User: The target is a bacterial acyl carrier protein: MQEKLLDIINSIKRNKFEDQFLELKPEQQLREDLNFDSFDLAELTVKIEEEFGVDIFEDGLVNSVHEIYAKL

The starting antibody Fv, numbered sequentially along each chain, is: VH: EVQLLESGGGLVQPGGSLRLSCAASGFTFSKYLMSWVRQAPGKGLEWVSAIYSSGGVTYYADSVKGRFTISRDNSKNTLYLQMNSLRAEDTAVYYCVKEGGPTSGGEETERESWGRGTTVTVSS VL: QSVLTQPPSVSEAPGQRVTIACSGSSSKIGIVLVSWYQQLPGKAPTLLIYYDFVRQSGVSDRFSGSKSGTSASLAISGLQSEDEADYYCAAFDVSTKTYVFGGGTKVTVL

Modelled complex:
């Protein structure tokens, strides 16, 4: 599940021609550290729902990797 | 204060070209996704195009693909829309839009901001 | 084609609650991270709600978003005359890589 989330995030980064992560750190912020814009966040949401069956934003704002894990 | 000032609109014949500009100030331009949204007279909103903060990724509505090119110059804090092969249905007010961000930079820069728009009229 | 469908108009008396539905045109096109915009007459639009439920800073708590299945809704409680405007839902369609606005809903305060 951590490896699956890493794969999802790296696929978004790859489509933007950005470097891949070897691992995710819980404190990383989606916008400021991962450099995700609002379109990237929509793509992330769809891919997480396809992989894990979870809508990570259904209960409010999610800003960090740790907050994603808390929803999985 | 965030300001977005569009320019370059005007009257043009079908098949013609225009280049819109949006001068941005009051925020770190290079950190934000920027978009163009248009509204034809008496009609709803139509998203036109968006460009990633670095300028490396662009997105277009099907109605404008191949005719319009979005670009940005982060050193001049300016967003552009090159519009070629203009058609009557491109007649609209064109808005420059700065995406919002949920953190850093304070309440003003956190908000999504829209310019006042520039009018493009495509008519014989 | 991705289409977000809204009722063309809704109306209600002052102080009451009105809701505006926003639904996708296809079961294969998910509505995720829906935004809601208000456009006052003669003005540029302003963002009210993003990420389905989150009010933008400075937006009254009379505005709220909700989501159920493939449908999203904007609710305006305590309806006031200054709420008369056009309201748009919008979302990024991941499958087509396009951003889509709904057709808009005119809110009239009776």
């Amino acid at each position: 599940m951590q490896e699956k989330l890493l794969d999802i995030i790296n696929s978004i980064k790859r489509n933007k021609f950005e470097d891949q992560f070897l691992e995710l750190k819980p404190e990383q912020q989606l916008r400021e550290d991962l450099n995700f814009d609002s379109f990237d966040l929509a793509e992330l949401t769809v891919k997480i729902e396809e992989e894990f069956g979870v809508d990570i934003f259904e209960d409010g704002l999610v800003n960090s990797v740790h907050e994603i894990y808390a929803k999985l | 204060e965030v300001q977005l000032l569009e320019s370059g609109g005007g009257l043009v014949q079908p098949g013609g070209s225009l280049r819109l500009s949006c001068a941005a100030s009051g925020f770190t331009f290079s950190k934000y996704l920027m978009s163009w949204v248009r509204q034809a007279p008496g009609k709803g909103l139509e998203w036109v195009s968006a460009i990633y903060s670095s300028g490396g990724v662009t997105y277009y509505a099907d109605s404008v693909k191949g005719r319009f090119t979005i670009s940005r110059d982060n050193s001049k804090n300016t967003l552009y829309l090159q519009m070629n092969s203009l058609r009557a249905e491109d007649t609209a007010v064109y808005y420059c839009v700065k995406e919002g961000g949920p953190t850093s930079g304070g309440e003003e820069t956190e908000r999504e901001s829209w310019g006042r728009g520039t009018t493009v009229t495509v008519s014989s | 084609q991705s289409v977000l469908t809204q009722p063309p108009s809704v109306s209600e008396a002052p102080g009451q609650r009105v809701t505006i539905a926003c639904s996708g045109s296809s079961s294969k096109i998910g509505i995720v991270l829906v935004s809601w915009y208000q456009q006052l007459p003669g003005k540029a639009p302003t963002l009210l709600i993003y990420y389905d439920f989150v009010r933008q800073s400075g937006v009254s708590d009379r505005f709220s978003g909700s989501k159920s299945g493939t449908s999203a809704s904007l609710a305006i409680s305590g309806l006031q005359s200054e709420d008369e405007a056009d309201y748009y839902c919008a979302a990024f369609d991941v499958s087509t890589k396009t951003y889509v606005f709904g057709g808009g809903t005119k809110v009239t305060v009776l």

Reply: All structures and binding outcomes here are predictions, with no measured affinities behind them.

User: What happens in the first trial, with VH E110D and VL V54N?

Reply: VH Glu110 has no stable target contact, while VL Val54 rests against target Leu61. Predicted binding is essentially unchanged, so the starting design remains the parent. VH Asp110 makes no lasting contact either, and VL Asn54 still meets Leu61, suggesting that this spot tolerates a small polar group.

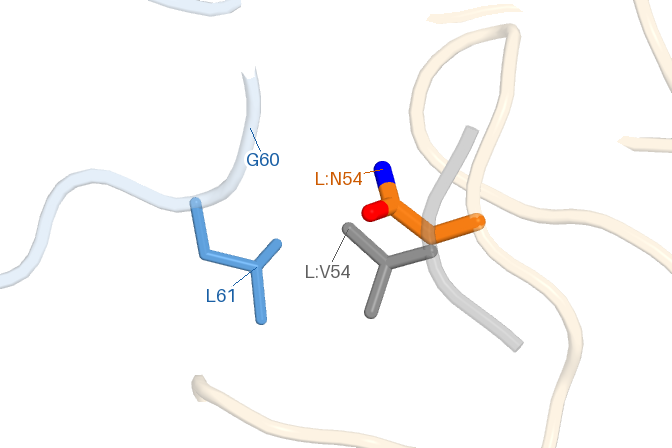
VL V54N is shown by target Gly60 and Leu61, with the old side chain gray, the new one orange and target residues blue. The close-ups each come from a single predicted structure, whose polar contacts are dashed; a bond that most other predictions lack is treated as absent in the text.

User: What about VH Y59W with VL V94R?

Reply: VH Tyr59 touches target Phe39, and VL Val94 lies against the target helix at Ala42, Glu43 and Val46. The variant scores far below the parent and is dropped. It cannot be placed reliably on the target, so no contacts reveal which larger side chain is responsible.

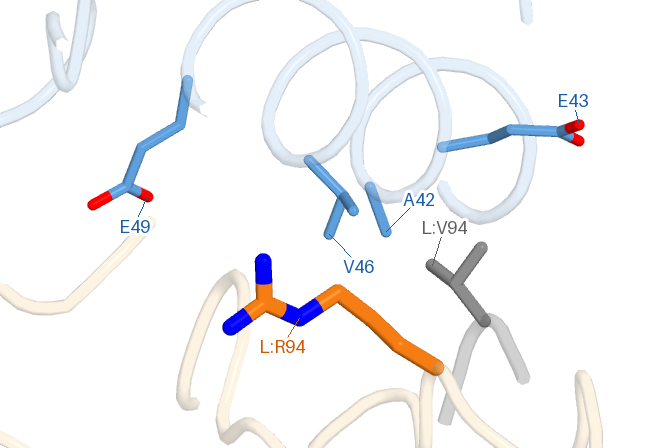
VL V94R is overlaid on the parent's pose near target Ala42, Glu43, Val46 and Glu49.

User: And VH E99Q with VL V94I?

Reply: VH Glu99, in CDR-H3, forms a salt bridge with target Arg31, touches Asp37 and hydrogen-bonds to Ser38. VL Val94 sits on the helix. This pair is expected to be a much weaker binder and is discarded. VL Ile94 keeps valine's contacts and VH Gln99 keeps the hydrogen bonds, making the lost salt bridge the likeliest cause.

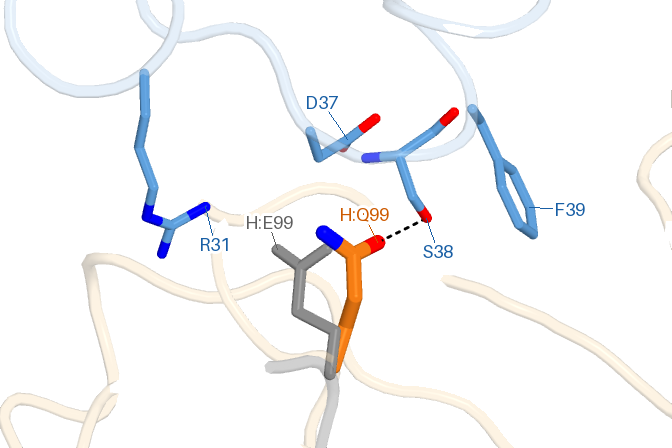
VH E99Q is shown with target Arg31, Asp37, Ser38 and Phe39.

User: How do VH S53N and VL F53N fare?

Reply: VH Ser53 only grazes target Asn35, and VL Phe53 leans on target Glu58. The variant scores above the parent and replaces it. The longer VH Asn53 hydrogen-bonds to Asn35, while VL Asn53 just brushes target Glu58 and Gly60. The new bond may help, as may removing a greasy ring beside an acid.

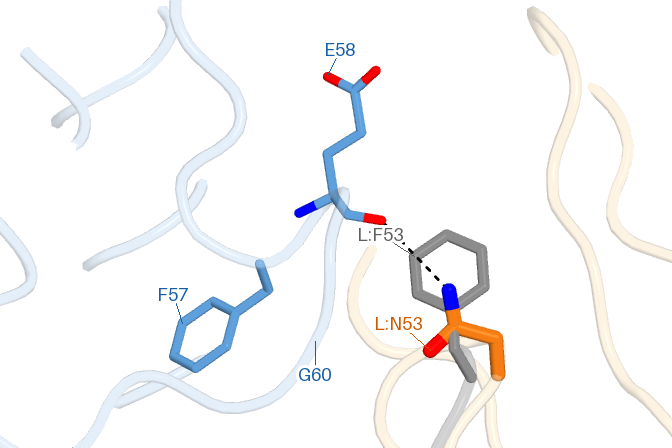
VL F53N appears beside target Phe57, Glu58 and Gly60.

User: What do VL Y51S and VL F92M do?

Reply: VL Tyr51 covers target Phe57 and Leu61, and VL Phe92 meets target Phe39 and Ala42. A far weaker binder is expected, so the parent stays. The Fv adopts a different pose, where Met92 touches target Ser38, Phe39 and Ala42 but Ser51 has no steady partner. Losing the tyrosine's hydrophobic cover probably hurts, though neither substitution is tested alone.

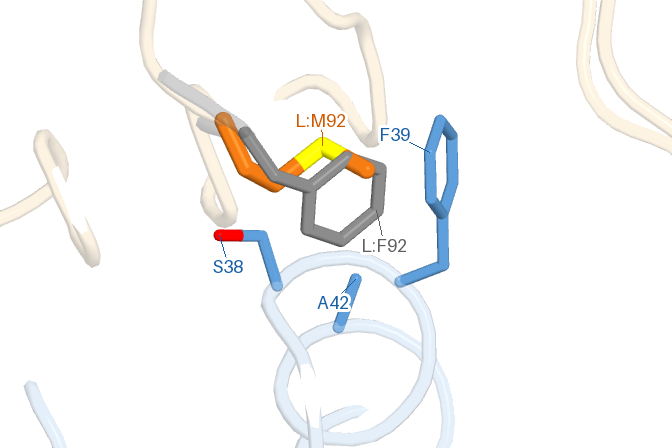
VL F92M is shown near target Ser38, Phe39 and Ala42, with the parent overlaid on the new pose.

User: And VH Y52N alone?

Reply: This CDR-H2 tyrosine lies against target Lys16 and Asp37 and hydrogen-bonds to Asn35. The substitution scores above the parent and is carried forward. VH Asn52 hardly reaches Lys16 and Asp37, and VL Val32 loses target Thr45, so contacts do not explain the gain. Perhaps a smaller residue fits this polar patch more easily.

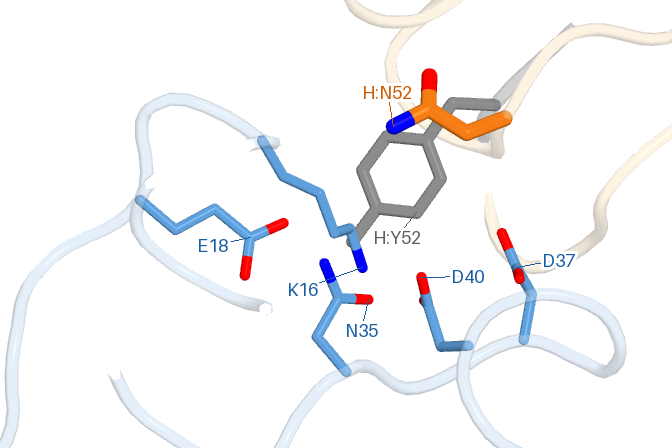
VH Y52N is drawn among target Lys16, Glu18, Asn35, Asp37 and Asp40.

User: What does VH L33F do?

Reply: VH Leu33, in CDR-H1, nestles against target Asp37 and Phe39. Phenylalanine scores far below the parent, so leucine stays. The ring touches both residues, but VH Asn53 loses its bond to target Asn35, and VH Glu99 loses its Asp37 contact and its bond to the target Ser38 backbone. The ring's shape seems to unsettle neighbouring contacts.

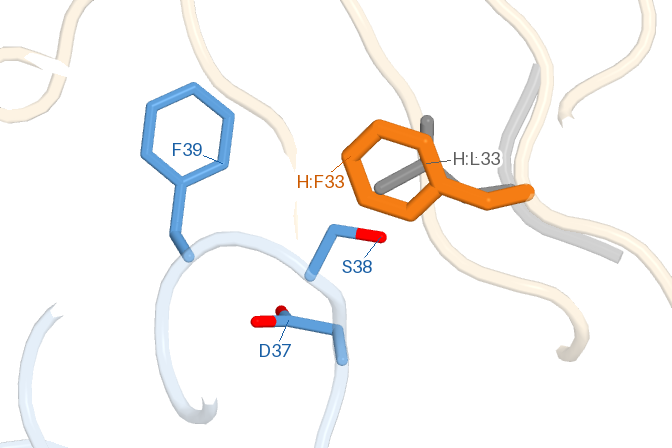
VH L33F is shown by target Asp37, Ser38 and Phe39, with the parent overlaid on the new pose.

User: How about VH L33E with VL V32I?

Reply: VH Leu33 touches target Asp37 and Phe39, and VL Val32 touches target Val46. The result is expected to be a weaker binder and is set aside. VH Glu33 leaves Phe39, bonds to target Ser38 and takes over the Arg31 salt bridge from VH Glu99. VL Ile32 adds target Ala42. VH Trp47 and Tyr59 gain contacts too, but VH Asn53 and Val57 lose theirs. The new acid may simply compete with Glu99 while sacrificing hydrophobic packing.

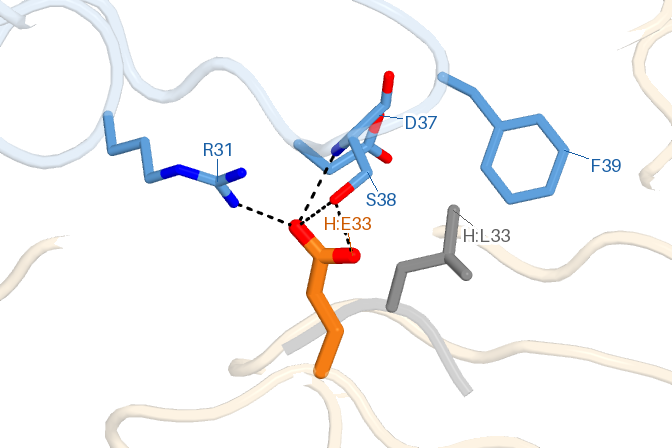
VH L33E appears with target Arg31, Asp37, Ser38 and Phe39.

User: And VH L33I?

Reply: The leucine spanning target Asp37 and Phe39 becomes its isomer. This scores far below the parent and is not kept. The pose shifts, VH Ile33 touches only Phe39, VH Glu99 leaves Asp37, and VH Gly100 loses its backbone bond to target Arg31. With size unchanged, the branching is the likely problem.

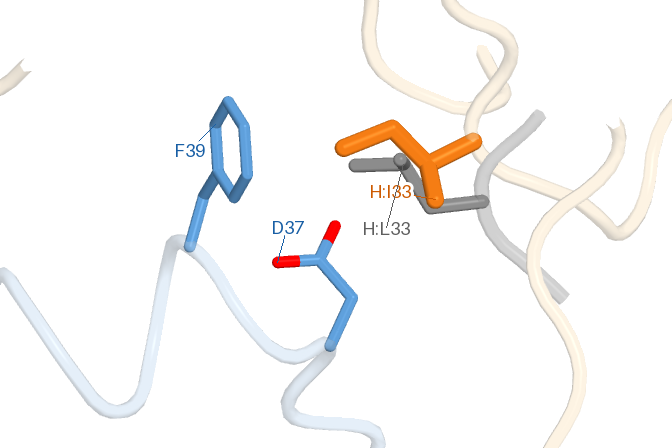
VH L33I is shown against target Asp37 and Phe39.

User: What comes of VL D52N with VL F92I?

Reply: VL Asp52 sits near the like charge of target Asp55, and VL Phe92 contacts target Phe39 and Ala42. Expected to be a stronger binder, this variant becomes the parent. Asn52 hydrogen-bonds to the target Phe57 backbone, and Ile92 adds target Ser38 to the ring's contacts. Phe39 gains VH Trp47 as a partner while losing VL Tyr99. Relieved repulsion and repacking are both plausible contributors.

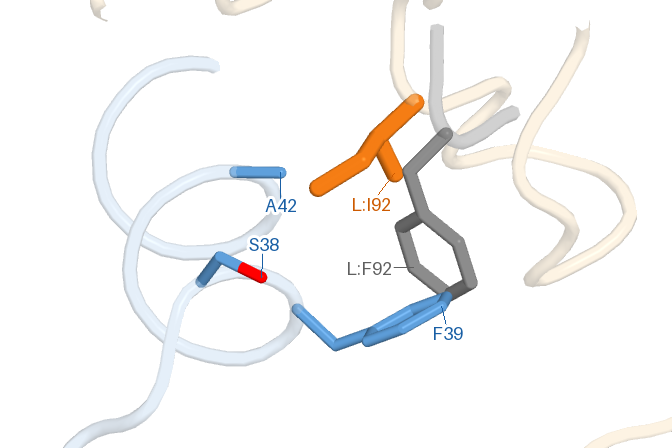
VL F92I is drawn with target Ser38, Phe39 and Ala42.

User: What if VH L33I comes with VH A50V?

Reply: VH Leu33 and Ala50 both touch target Phe39, and the leucine also meets Asp37. The pair scores far below the parent and is dropped. Val50 touches Phe39, but Ile33 keeps only Asp37, and hydrogen bonds to target Asn35 and the Ser38 backbone disappear. Branching near the backbone again seems to fit poorly.

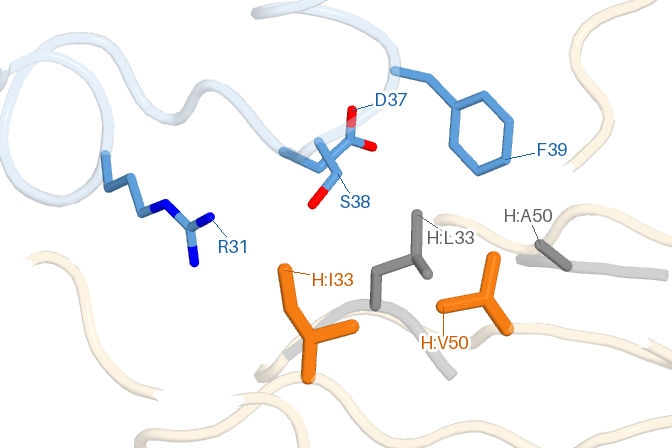
VH L33I and A50V appear by target Arg31, Asp37, Ser38 and Phe39.

User: What about VH K31N?

Reply: VH Lys31 only skims target Glu32. The variant scores level with the parent, which stays. Asn31 makes no stable contact, suggesting that the lysine contributes little.

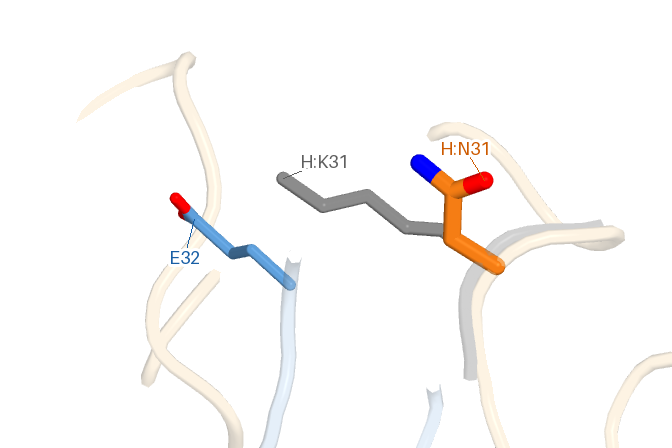
VH K31N is shown near target Glu32.

User: And VH P102E with VL V94W?

Reply: VH Pro102 rests on target Arg31, and VL Val94 on target Ala42, Glu43 and Val46. Expected binding is about the same, and neither is kept. Glu102 touches Arg31 without forming a salt bridge, while Trp94 trades Ala42 for target Phe39. These may be even exchanges, or their effects may cancel.

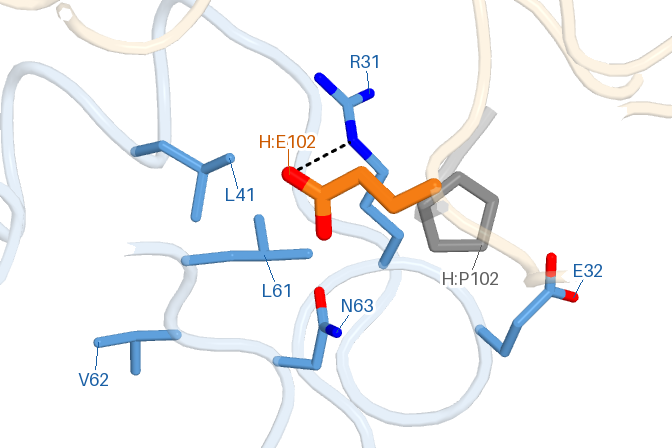
VH P102E is drawn with target residues including Arg31, Glu32, Leu41 and Leu61.

User: How does VL Y50F fare?

Reply: This framework tyrosine lightly brushes target Leu61. The variant scores about the same, leaving the parent in place. VL Phe50 is equally peripheral, so the hydroxyl appears dispensable.

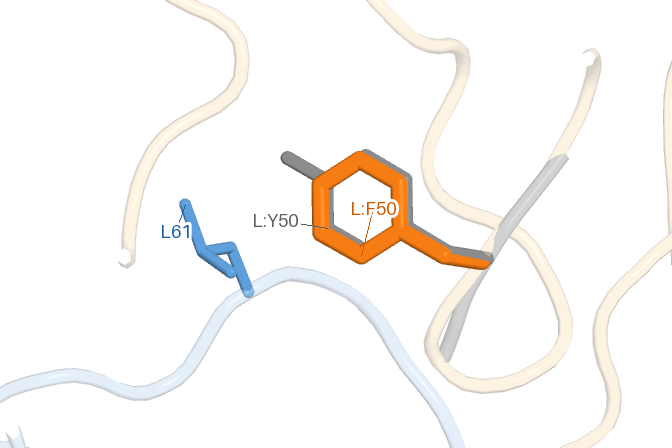
VL Y50F appears beside target Leu61.

User: What do VL G30R and VL N53R do?

Reply: VL Gly30 grazes target Val46, and in this parent VL Asn53 hydrogen-bonds to the target Glu58 backbone. No real change in binding is predicted, so the parent stands. Arg30 forms salt bridges with target Glu49 and Glu50, and Arg53 touches target Asp59. Losing the backbone bond and VL Val32's contact with Val46 may offset those bridges.

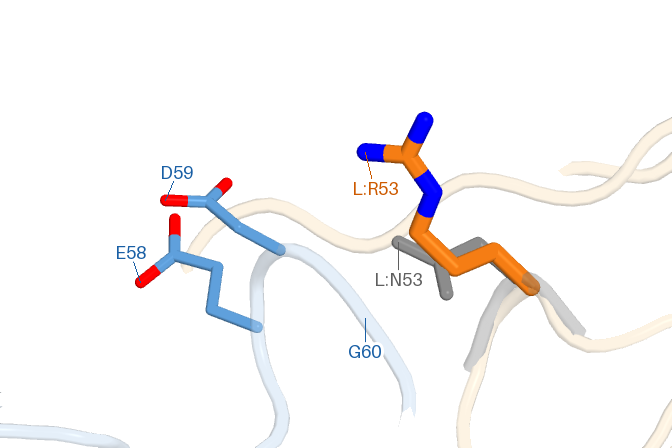
VL N53R is shown with target Glu58, Asp59 and Gly60.

User: And VH G101P with VL Y99L?

Reply: VH Gly101 scarcely reaches target Arg31, and VL Tyr99 is similarly marginal at target Phe39. The pair scores on a par with the parent and is not adopted. Pro101 has no steady contact, and Leu99 remains marginal. VH Tyr32, Pro102 and Thr103 pick up target Arg31, Leu41 and Asn63 respectively, with no evident net benefit.

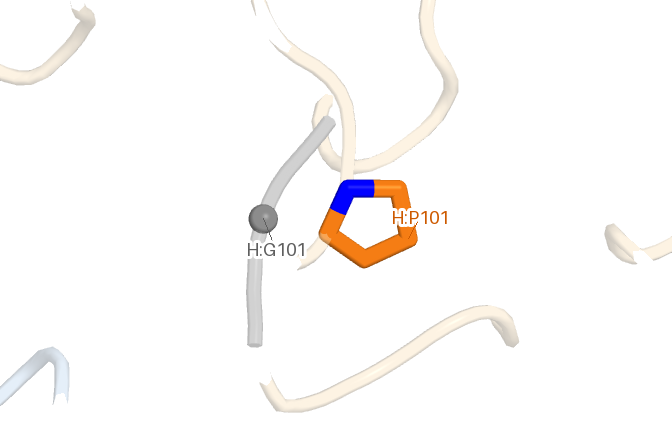
VH G101P is shown with no target residue close enough to draw.

User: Which design is best overall, and what does this target want?

Reply: The best carries VH Y52N and S53N with VL D52N, F53N and F92I, and is expected to be a much stronger binder than the start. Its sequence is: VH: EVQLLESGGGLVQPGGSLRLSCAASGFTFSKYLMSWVRQAPGKGLEWVSAINNSGGVTYYADSVKGRFTISRDNSKNTLYLQMNSLRAEDTAVYYCVKEGGPTSGGEETERESWGRGTTVTVSS VL: QSVLTQPPSVSEAPGQRVTIACSGSSSKIGIVLVSWYQQLPGKAPTLLIYYNNVRQSGVSDRFSGSKSGTSASLAISGLQSEDEADYYCAAIDVSTKTYVFGGGTKVTVL

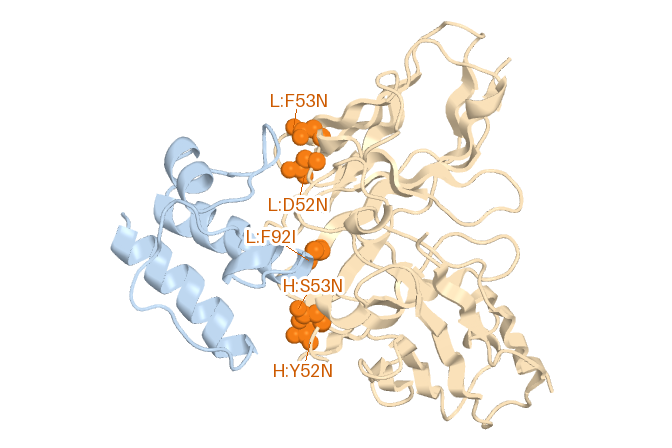
The final complex has the target pale blue, the binder pale orange and the substituted side chains as orange spheres.

The predictions favor a closely fitted hydrophobic pocket around target Phe39, built from VH Leu33, Trp47, Ala50 and Tyr59 with VL Ile92. Beside it, they favor an acid at VH 99 to engage target Arg31 and Ser38. VL Val32, Leu33 and Val94 supply nonpolar cover for the helix, and aromatic VL Tyr51 covers target Phe57 and Leu61.

Around that core, small neutral amides are favored at positions 52 and 53 of both chains. Three form modelled hydrogen bonds, though only VH Y52N is tested alone.

The predictions argue against reshaping VH Leu33 and, less certainly because those substitutions come in pairs, against neutralizing VH Glu99, shrinking VL Tyr51, combining VH Y59W with VL V94R, or leaving an acid beside target Asp55. Extra peripheral contacts, even salt bridges, bring no predicted gain in the combinations tried.